The target is a PilZ domain-containing protein from Alphaproteobacteria.

Target sequence: MGMFDFLKVDVVEKVKVPKYTAHLNIDGKELTVADLGVNSVTVAGAKLKVGQSVSFDLALKDPKQSLKLKGAGTVAAVDKKKGTRINFTSLPEDSKKAVALFLARLAITR

Starting nanobody (VHH) sequence: QLQLVESGGGLVQPGGSLRLSCEASGSISSFEFMAWYRQAPGKQRELVAWIASFGVTNYADSVKGRFTISRDNAKNTVYLQMNSLRPEDTAIYYCAAFKFGFREAVWHWGKGTPVTVSS

All structures and outcomes described here are computed predictions, and none has been measured in an experiment.

How does V56R+E104D, in the binder's CDR2 and CDR3, compare with the starting design?

Prediction: The variant scores about the same, so the start remains the working design. Binder position 56 trades contact with target K97 for target L101. The shorter D104 loses the packing and salt bridge that glutamate makes with target K14. Several nearby contacts also shift, so gains and losses may offset each other.

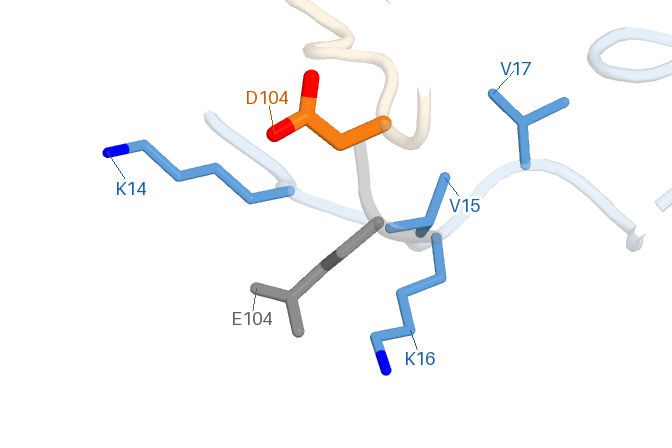
E104D beside target K14, V15, K16 and V17, with the old side chain gray, the new one orange and target residues blue. These views use one predicted model apiece and draw its polar contacts as dashes; the description keeps to bonds found in a majority of the models.

What does F100M in CDR3 do to the working design?

Prediction: Modelled binding is essentially unchanged, and F100 stays. Methionine keeps the ring's contacts with target V17 and L103 but not A107, and binder E104 loses its salt bridge to target K14. A flexible nonpolar chain seems an adequate stand-in for the ring.

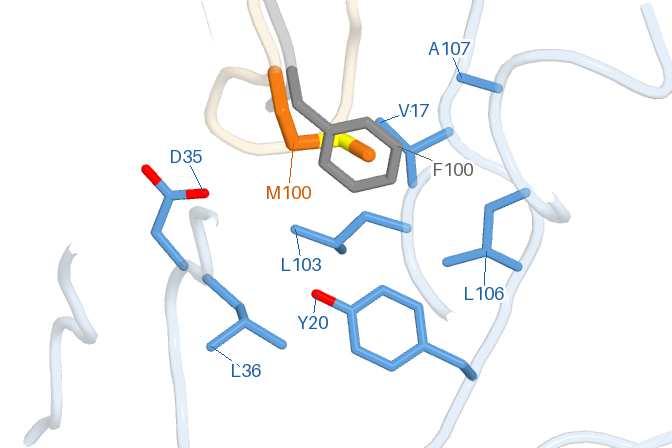
F100M among target residues including V17, L103 and A107.

How does S53I in CDR2 fare?

Prediction: It is level with the working design by the score and is not kept. Serine only grazes target V38 and N39, whereas isoleucine rests against V38. The added nonpolar contact with this target loop apparently counts for little.

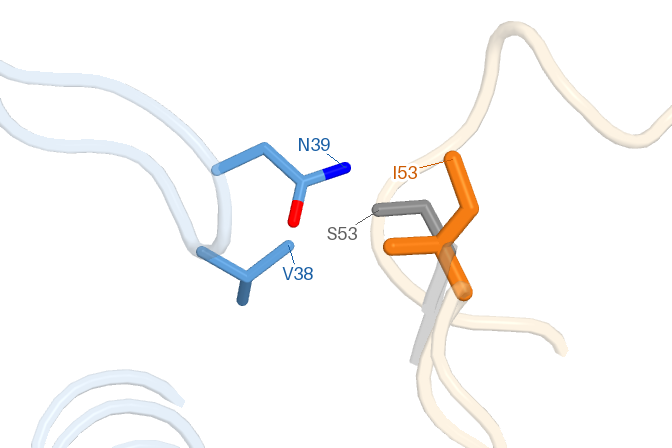
S53I next to target V38 and N39.

What follows from F33M in CDR1?

Prediction: The variant is predicted to bind more weakly, so F33 stays. Phenylalanine reaches target V38 and the helix residues A100, L103, A104 and I108, while methionine holds only A104. Binder Y37 loses its hydrogen bond to the target I108 backbone, and binder W50 and F54 lose contact with target I108 and V38, respectively. The broad, rigid ring probably helps seat its neighbours as well as itself.

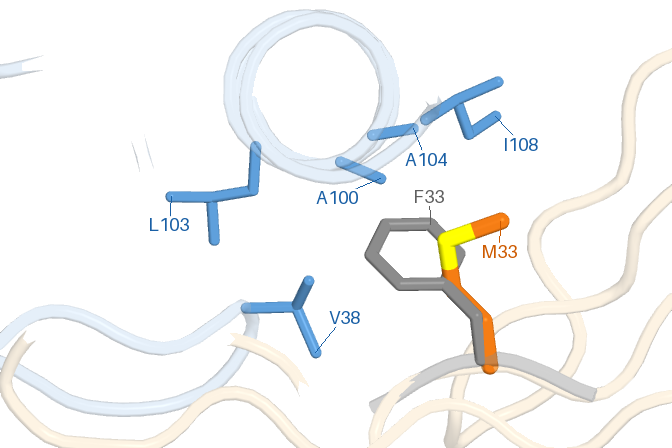
F33M with target V38, A100, L103, A104 and I108.

How does the design respond to F102G in CDR3?

Prediction: The score hardly moves, and F102 is retained. The ring's packing against target A34 and D35 gives way to a hydrogen bond from the glycine backbone to D35, while binder E104 loses its hold on target K14. The new bond may compensate for some of the lost contact.

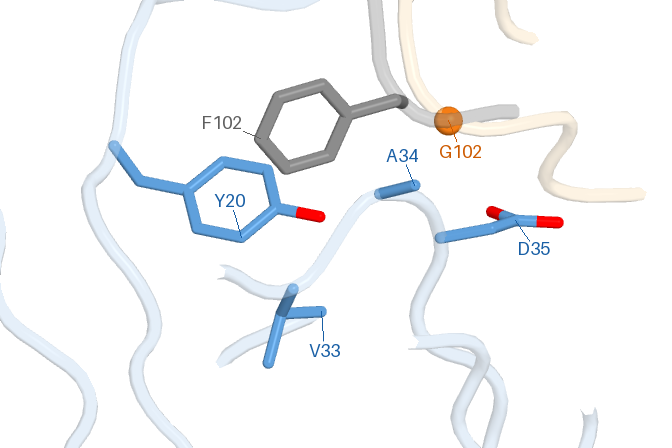
F102G near target Y20, V33, A34 and D35.

What is the effect of F98Y in CDR3?

Prediction: The two designs score alike, so the working design is unchanged. Phenylalanine lies against target A107, but tyrosine finds no lasting partner on the target. Elsewhere, the backbone of binder F102 gains a hydrogen bond to target D35. The ring's contact with A107 looks dispensable.

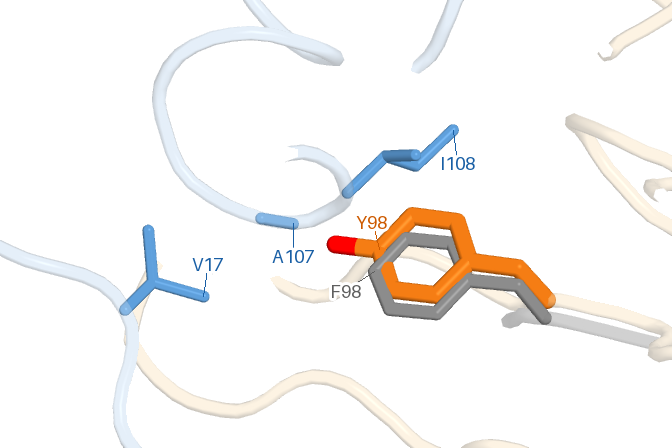
F98Y with target V17, A107 and I108.

Where does V56N+F100K, in CDR2 and CDR3, rank?

Prediction: It scores far below the working design and is dropped. Binder V56 normally meets target K97, and binder F100 meets target V17, L103 and A107, but the variant cannot be placed reliably on the target. Putting a charged lysine into that nonpolar patch is a plausible cause, although neither substitution is tested alone.

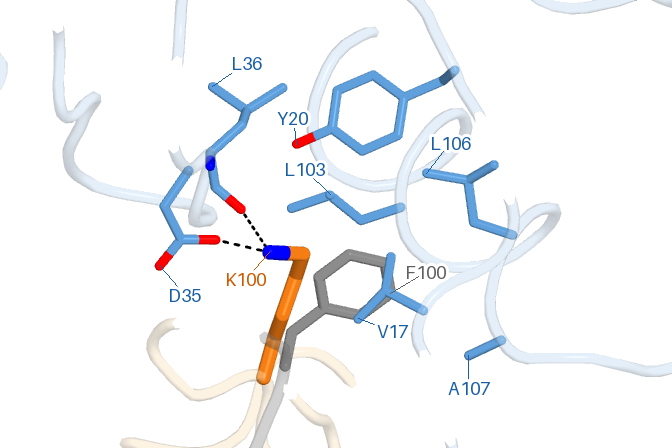
F100K amid target residues including V17, L103 and A107.

What happens with R103Q in CDR3?

Prediction: No real change in binding is expected, and R103 stays. Either residue forms a main-chain hydrogen bond with the backbone of target V17. That bond needs no side-chain atoms, which likely explains why the positive charge can be spared.

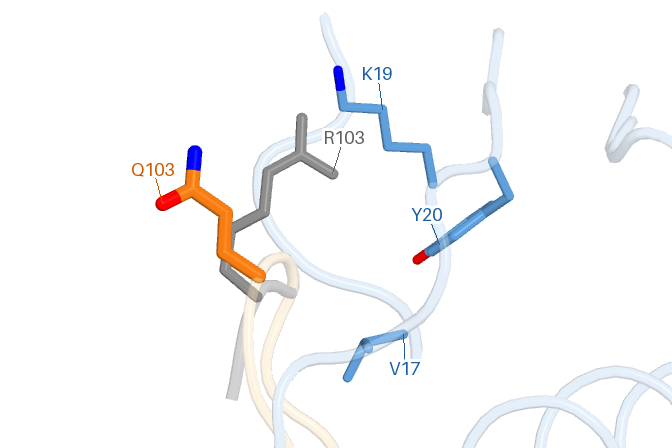
R103Q alongside target V17, K19 and Y20.

How does A52F in CDR2 compare with the working design?

Prediction: It is inferior by the score and is set aside. The small alanine only brushes target A100, and with phenylalanine no dependable binding arrangement emerges. A bulky ring may crowd the approach to the target helix, though there are no reliable new contacts to confirm this.

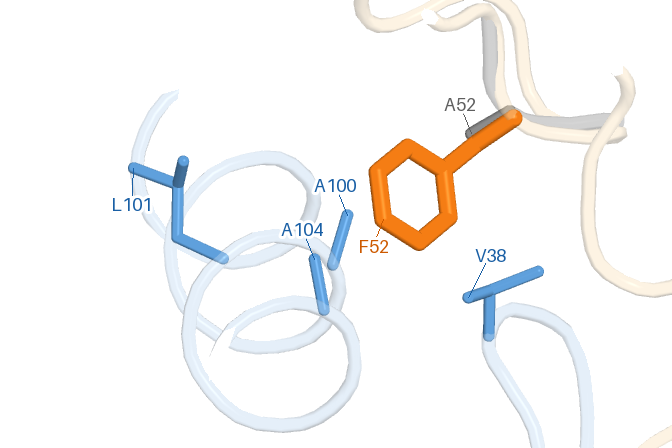
A52F laid onto the earlier design's pose, with target V38, A100, L101 and A104.

What does E104M in CDR3 change?

Prediction: The variant scores on a par with the working design, which keeps E104. Methionine cannot form glutamate's salt bridge with target K14, but it still lies along that lysine and also reaches target V15. Nonpolar contact with this strand appears to serve about as well as the charge pair.

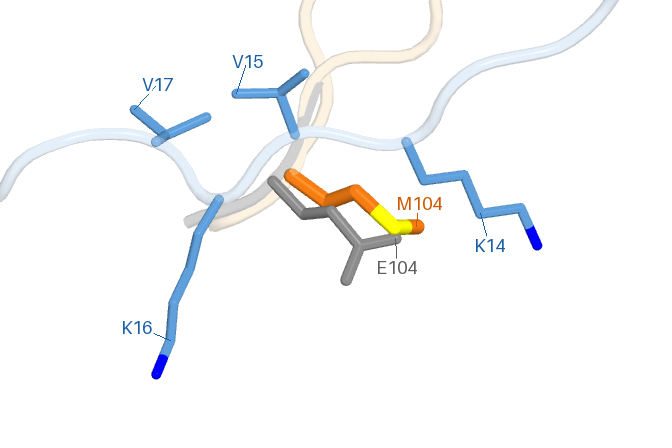
E104M beside target K14, V15, K16 and V17.

How does E104D+V106P, with both substitutions in CDR3, fare?

Prediction: This variant is expected to be a weaker binder and is not carried forward. Beforehand, binder E104 pairs with target K14 and binder V106 skims target V12, E13 and K14; afterwards, the binder's placement is uncertain. Proline is the likelier culprit, since E104D is tolerated alongside V56R. It may distort the stretch where binder A105 and W107 hydrogen-bond to the backbone of target V15 and E13.

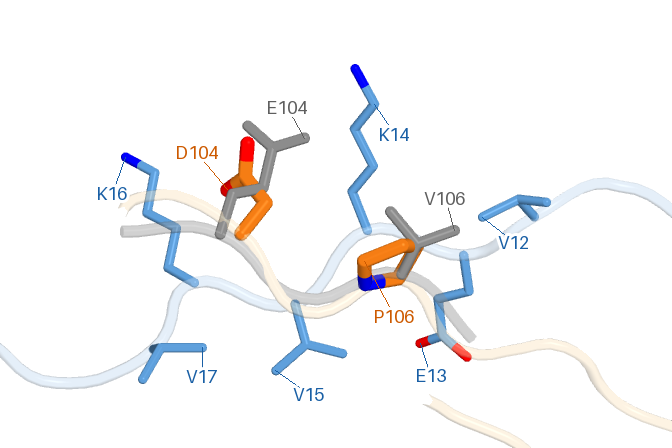
E104D+V106P along target residues V12 to V17.

What is the outcome of F98I in CDR3?

Prediction: The variant is predicted to bind more tightly and becomes the working design. Isoleucine gives up the ring's contact with target A107 and only grazes target I108. Meanwhile, binder L47 gains contact with target T109, and binder V106 with target K14. Since tyrosine here brings no gain, a smaller, branched side chain may help by letting the surrounding interface settle.

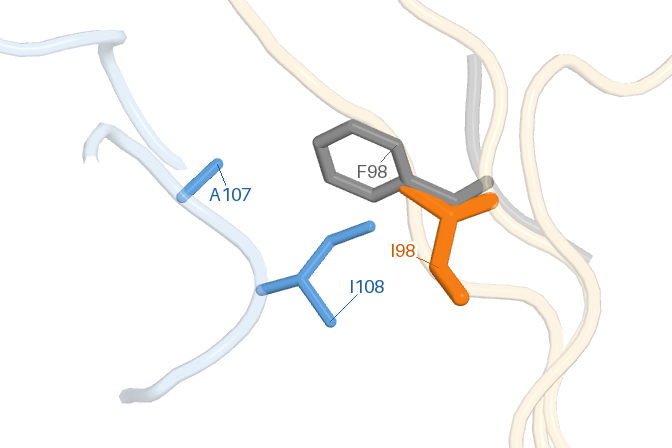
F98I next to target A107 and I108.

How does V106T in CDR3 affect this working design?

Prediction: It leaves the score much as it is, so V106 stays. Threonine rests against target K14 just as valine does. The two have similar branched shapes that suit an extended backbone, which may be all this position needs.

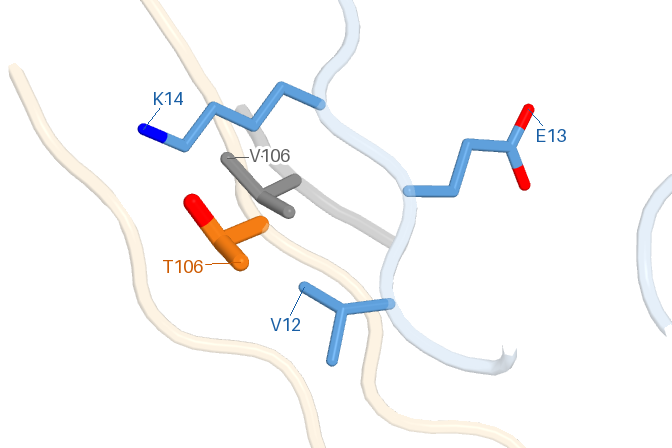
V106T with target V12, E13 and K14.

Where does W107F in CDR3 rank?

Prediction: It is superior by the score and joins F98I in the working design. Phenylalanine preserves tryptophan's backbone hydrogen bond with target E13 and its packing against target V15, A107 and I108. The smaller ring may fit more easily between strand and helix, but the unchanged contacts do not explain the gain.

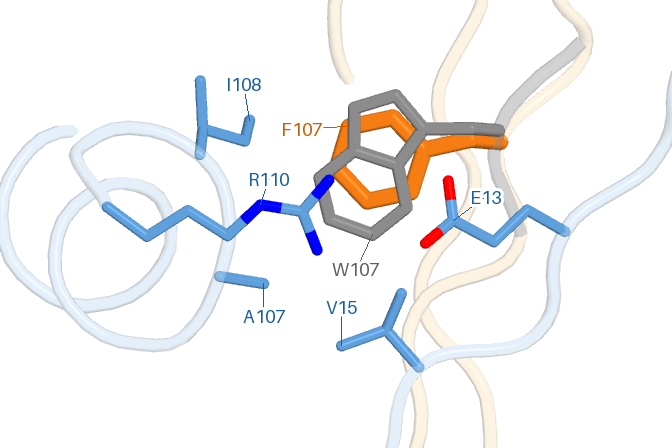
W107F among target E13, V15, A107, I108 and R110.

What follows from F54T in CDR2?

Prediction: The variant scores above the working design and replaces it. Phenylalanine touches target V38, K96 and A100, whereas threonine keeps only V38, and nearby binder V56 picks up K96 and A100. Removing the ring plausibly lets the valine move against the helix, so that surface stays covered.

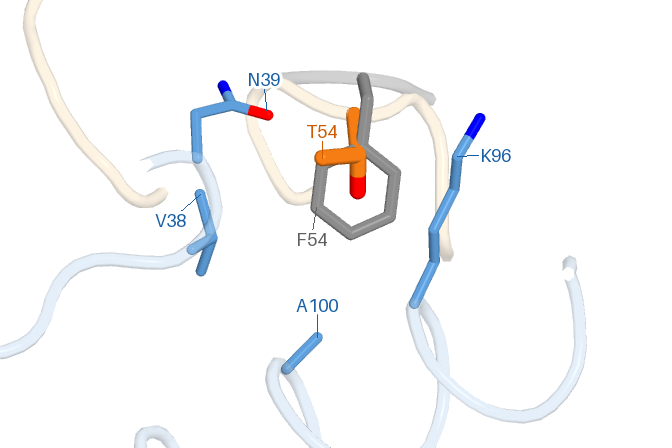
F54T near target V38, N39, K96 and A100.

How does the design respond to F33V in CDR1?

Prediction: A much weaker binder is expected, and F33 is retained. Where the ring spans target V38, A100, L103, A104 and I108, valine makes only glancing contact with I108. Binder F100 loses target V17 and binder F107 loses target A107, although binder F102 gains target Y20. Together with F33M, this suggests that the patch needs the reach and flat face of a ring.

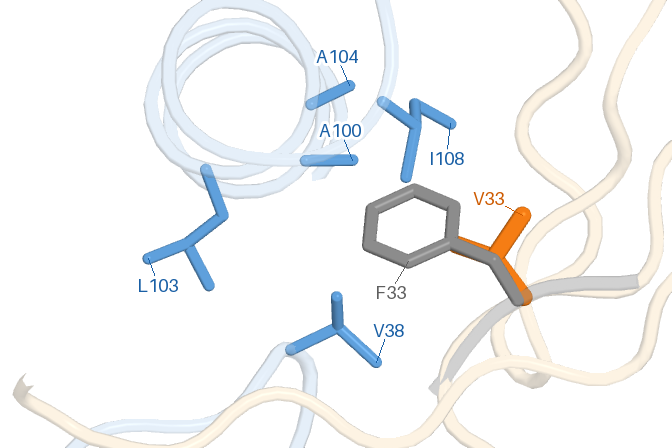
F33V with target V38, A100, L103, A104 and I108.

What is the effect of E32D+F100L, in CDR1 and CDR3?

Prediction: Tighter binding is predicted, and both substitutions enter the working design. Binder E32 lies against target G37 and V38; the shorter aspartate keeps V38 and adds a hydrogen bond to its backbone. Leucine at binder position 100 retains target L103 but gives up V17, A107 and I108. Binder F102 gains target Y20 and A22, while binder L47, T54 and F107 lose target I108, V38 and A107, respectively. The new bond and the repacking of F102 may outweigh the losses, but neither substitution can be credited alone.

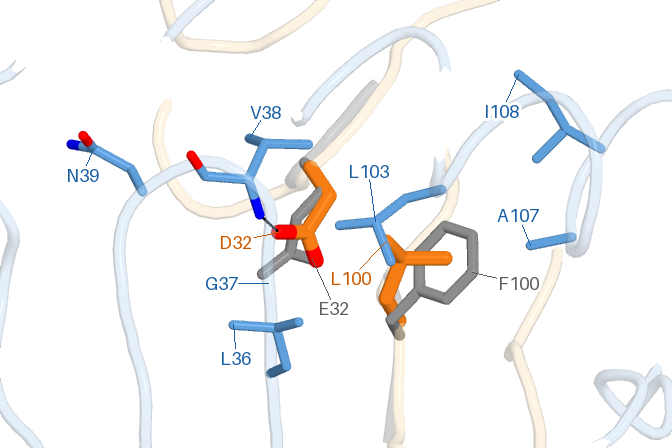
E32D+F100L with target residues including G37, V38, L103, A107 and I108.

How does N58V+H108M, in CDR2 and CDR3, compare?

Prediction: The pair scores below the working design and is discarded. Binder position 58 stays at the fringe of target L101 with either residue. Methionine makes fuller contact with target V12 than histidine does, but binder V56 loses target K96. These small shifts do not clearly explain the decline or show which substitution causes it.

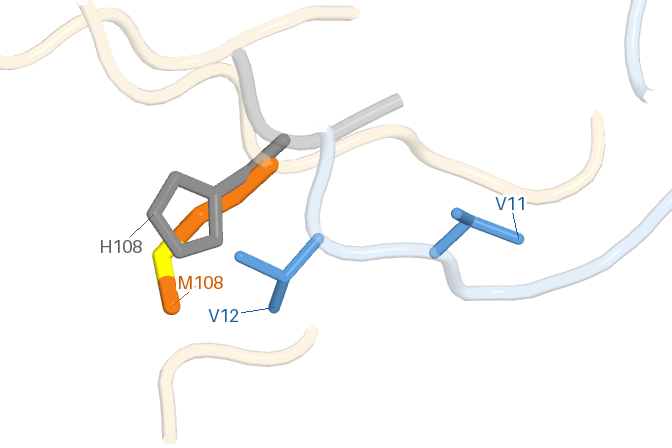
H108M beside target V11 and V12.

What happens with F33W in CDR1?

Prediction: The variant is predicted to bind more weakly, so F33 stays. Tryptophan keeps target V38, L103, A104 and I108 but exchanges A100 for A107, and binder F102 loses target A22. Being aromatic is apparently not enough, and the larger ring may sit less comfortably in a space that phenylalanine fills.

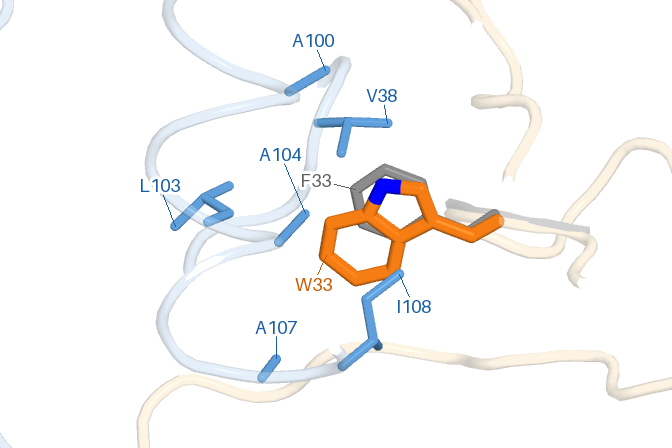
F33W among target V38, A100, L103, A104, A107 and I108.

The best design overall carries E32D+F54T+F98I+F100L+W107F. It is far superior to the start by the score, and its interface is modelled with confidence.

Final sequence: QLQLVESGGGLVQPGGSLRLSCEASGSISSFDFMAWYRQAPGKQRELVAWIASTGVTNYADSVKGRFTISRDNAKNTVYLQMNSLRPEDTAIYYCAAIKLGFREAVFHWGKGTPVTVSS

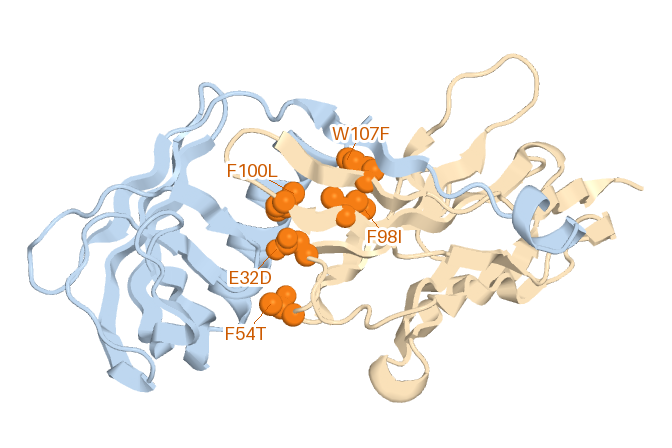
The whole final complex, with the target pale blue, the binder pale orange and the side chains that differ from the start as orange spheres.

The predictions favor a binder that covers the nonpolar face of the target helix from A100 to I108. Binder F33 is central there, with methionine, valine and tryptophan all scoring below it. Binder W50 lies on the same face and Y37 hydrogen-bonds to the target I108 backbone, though neither is varied. Around this core, moderate size is favored: T54 beside V56, I98 and F107 in the binder, together with the pair of D32 at target V38 and L100 at target L103.

The predictions also favor an extended binder stretch whose R103, A105, F107 and W109 pair through their backbones with target V17, V15, E13 and V11. Side chains are more forgiving at binder positions 103, 104 and 106, and the salt bridge to target K14 appears optional. The changes to avoid in the binder are replacing F33 and placing a bulky ring at position 52. On the less certain evidence of paired substitutions, the predictions also disfavor lysine at 100, proline at 106, and N58V combined with H108M.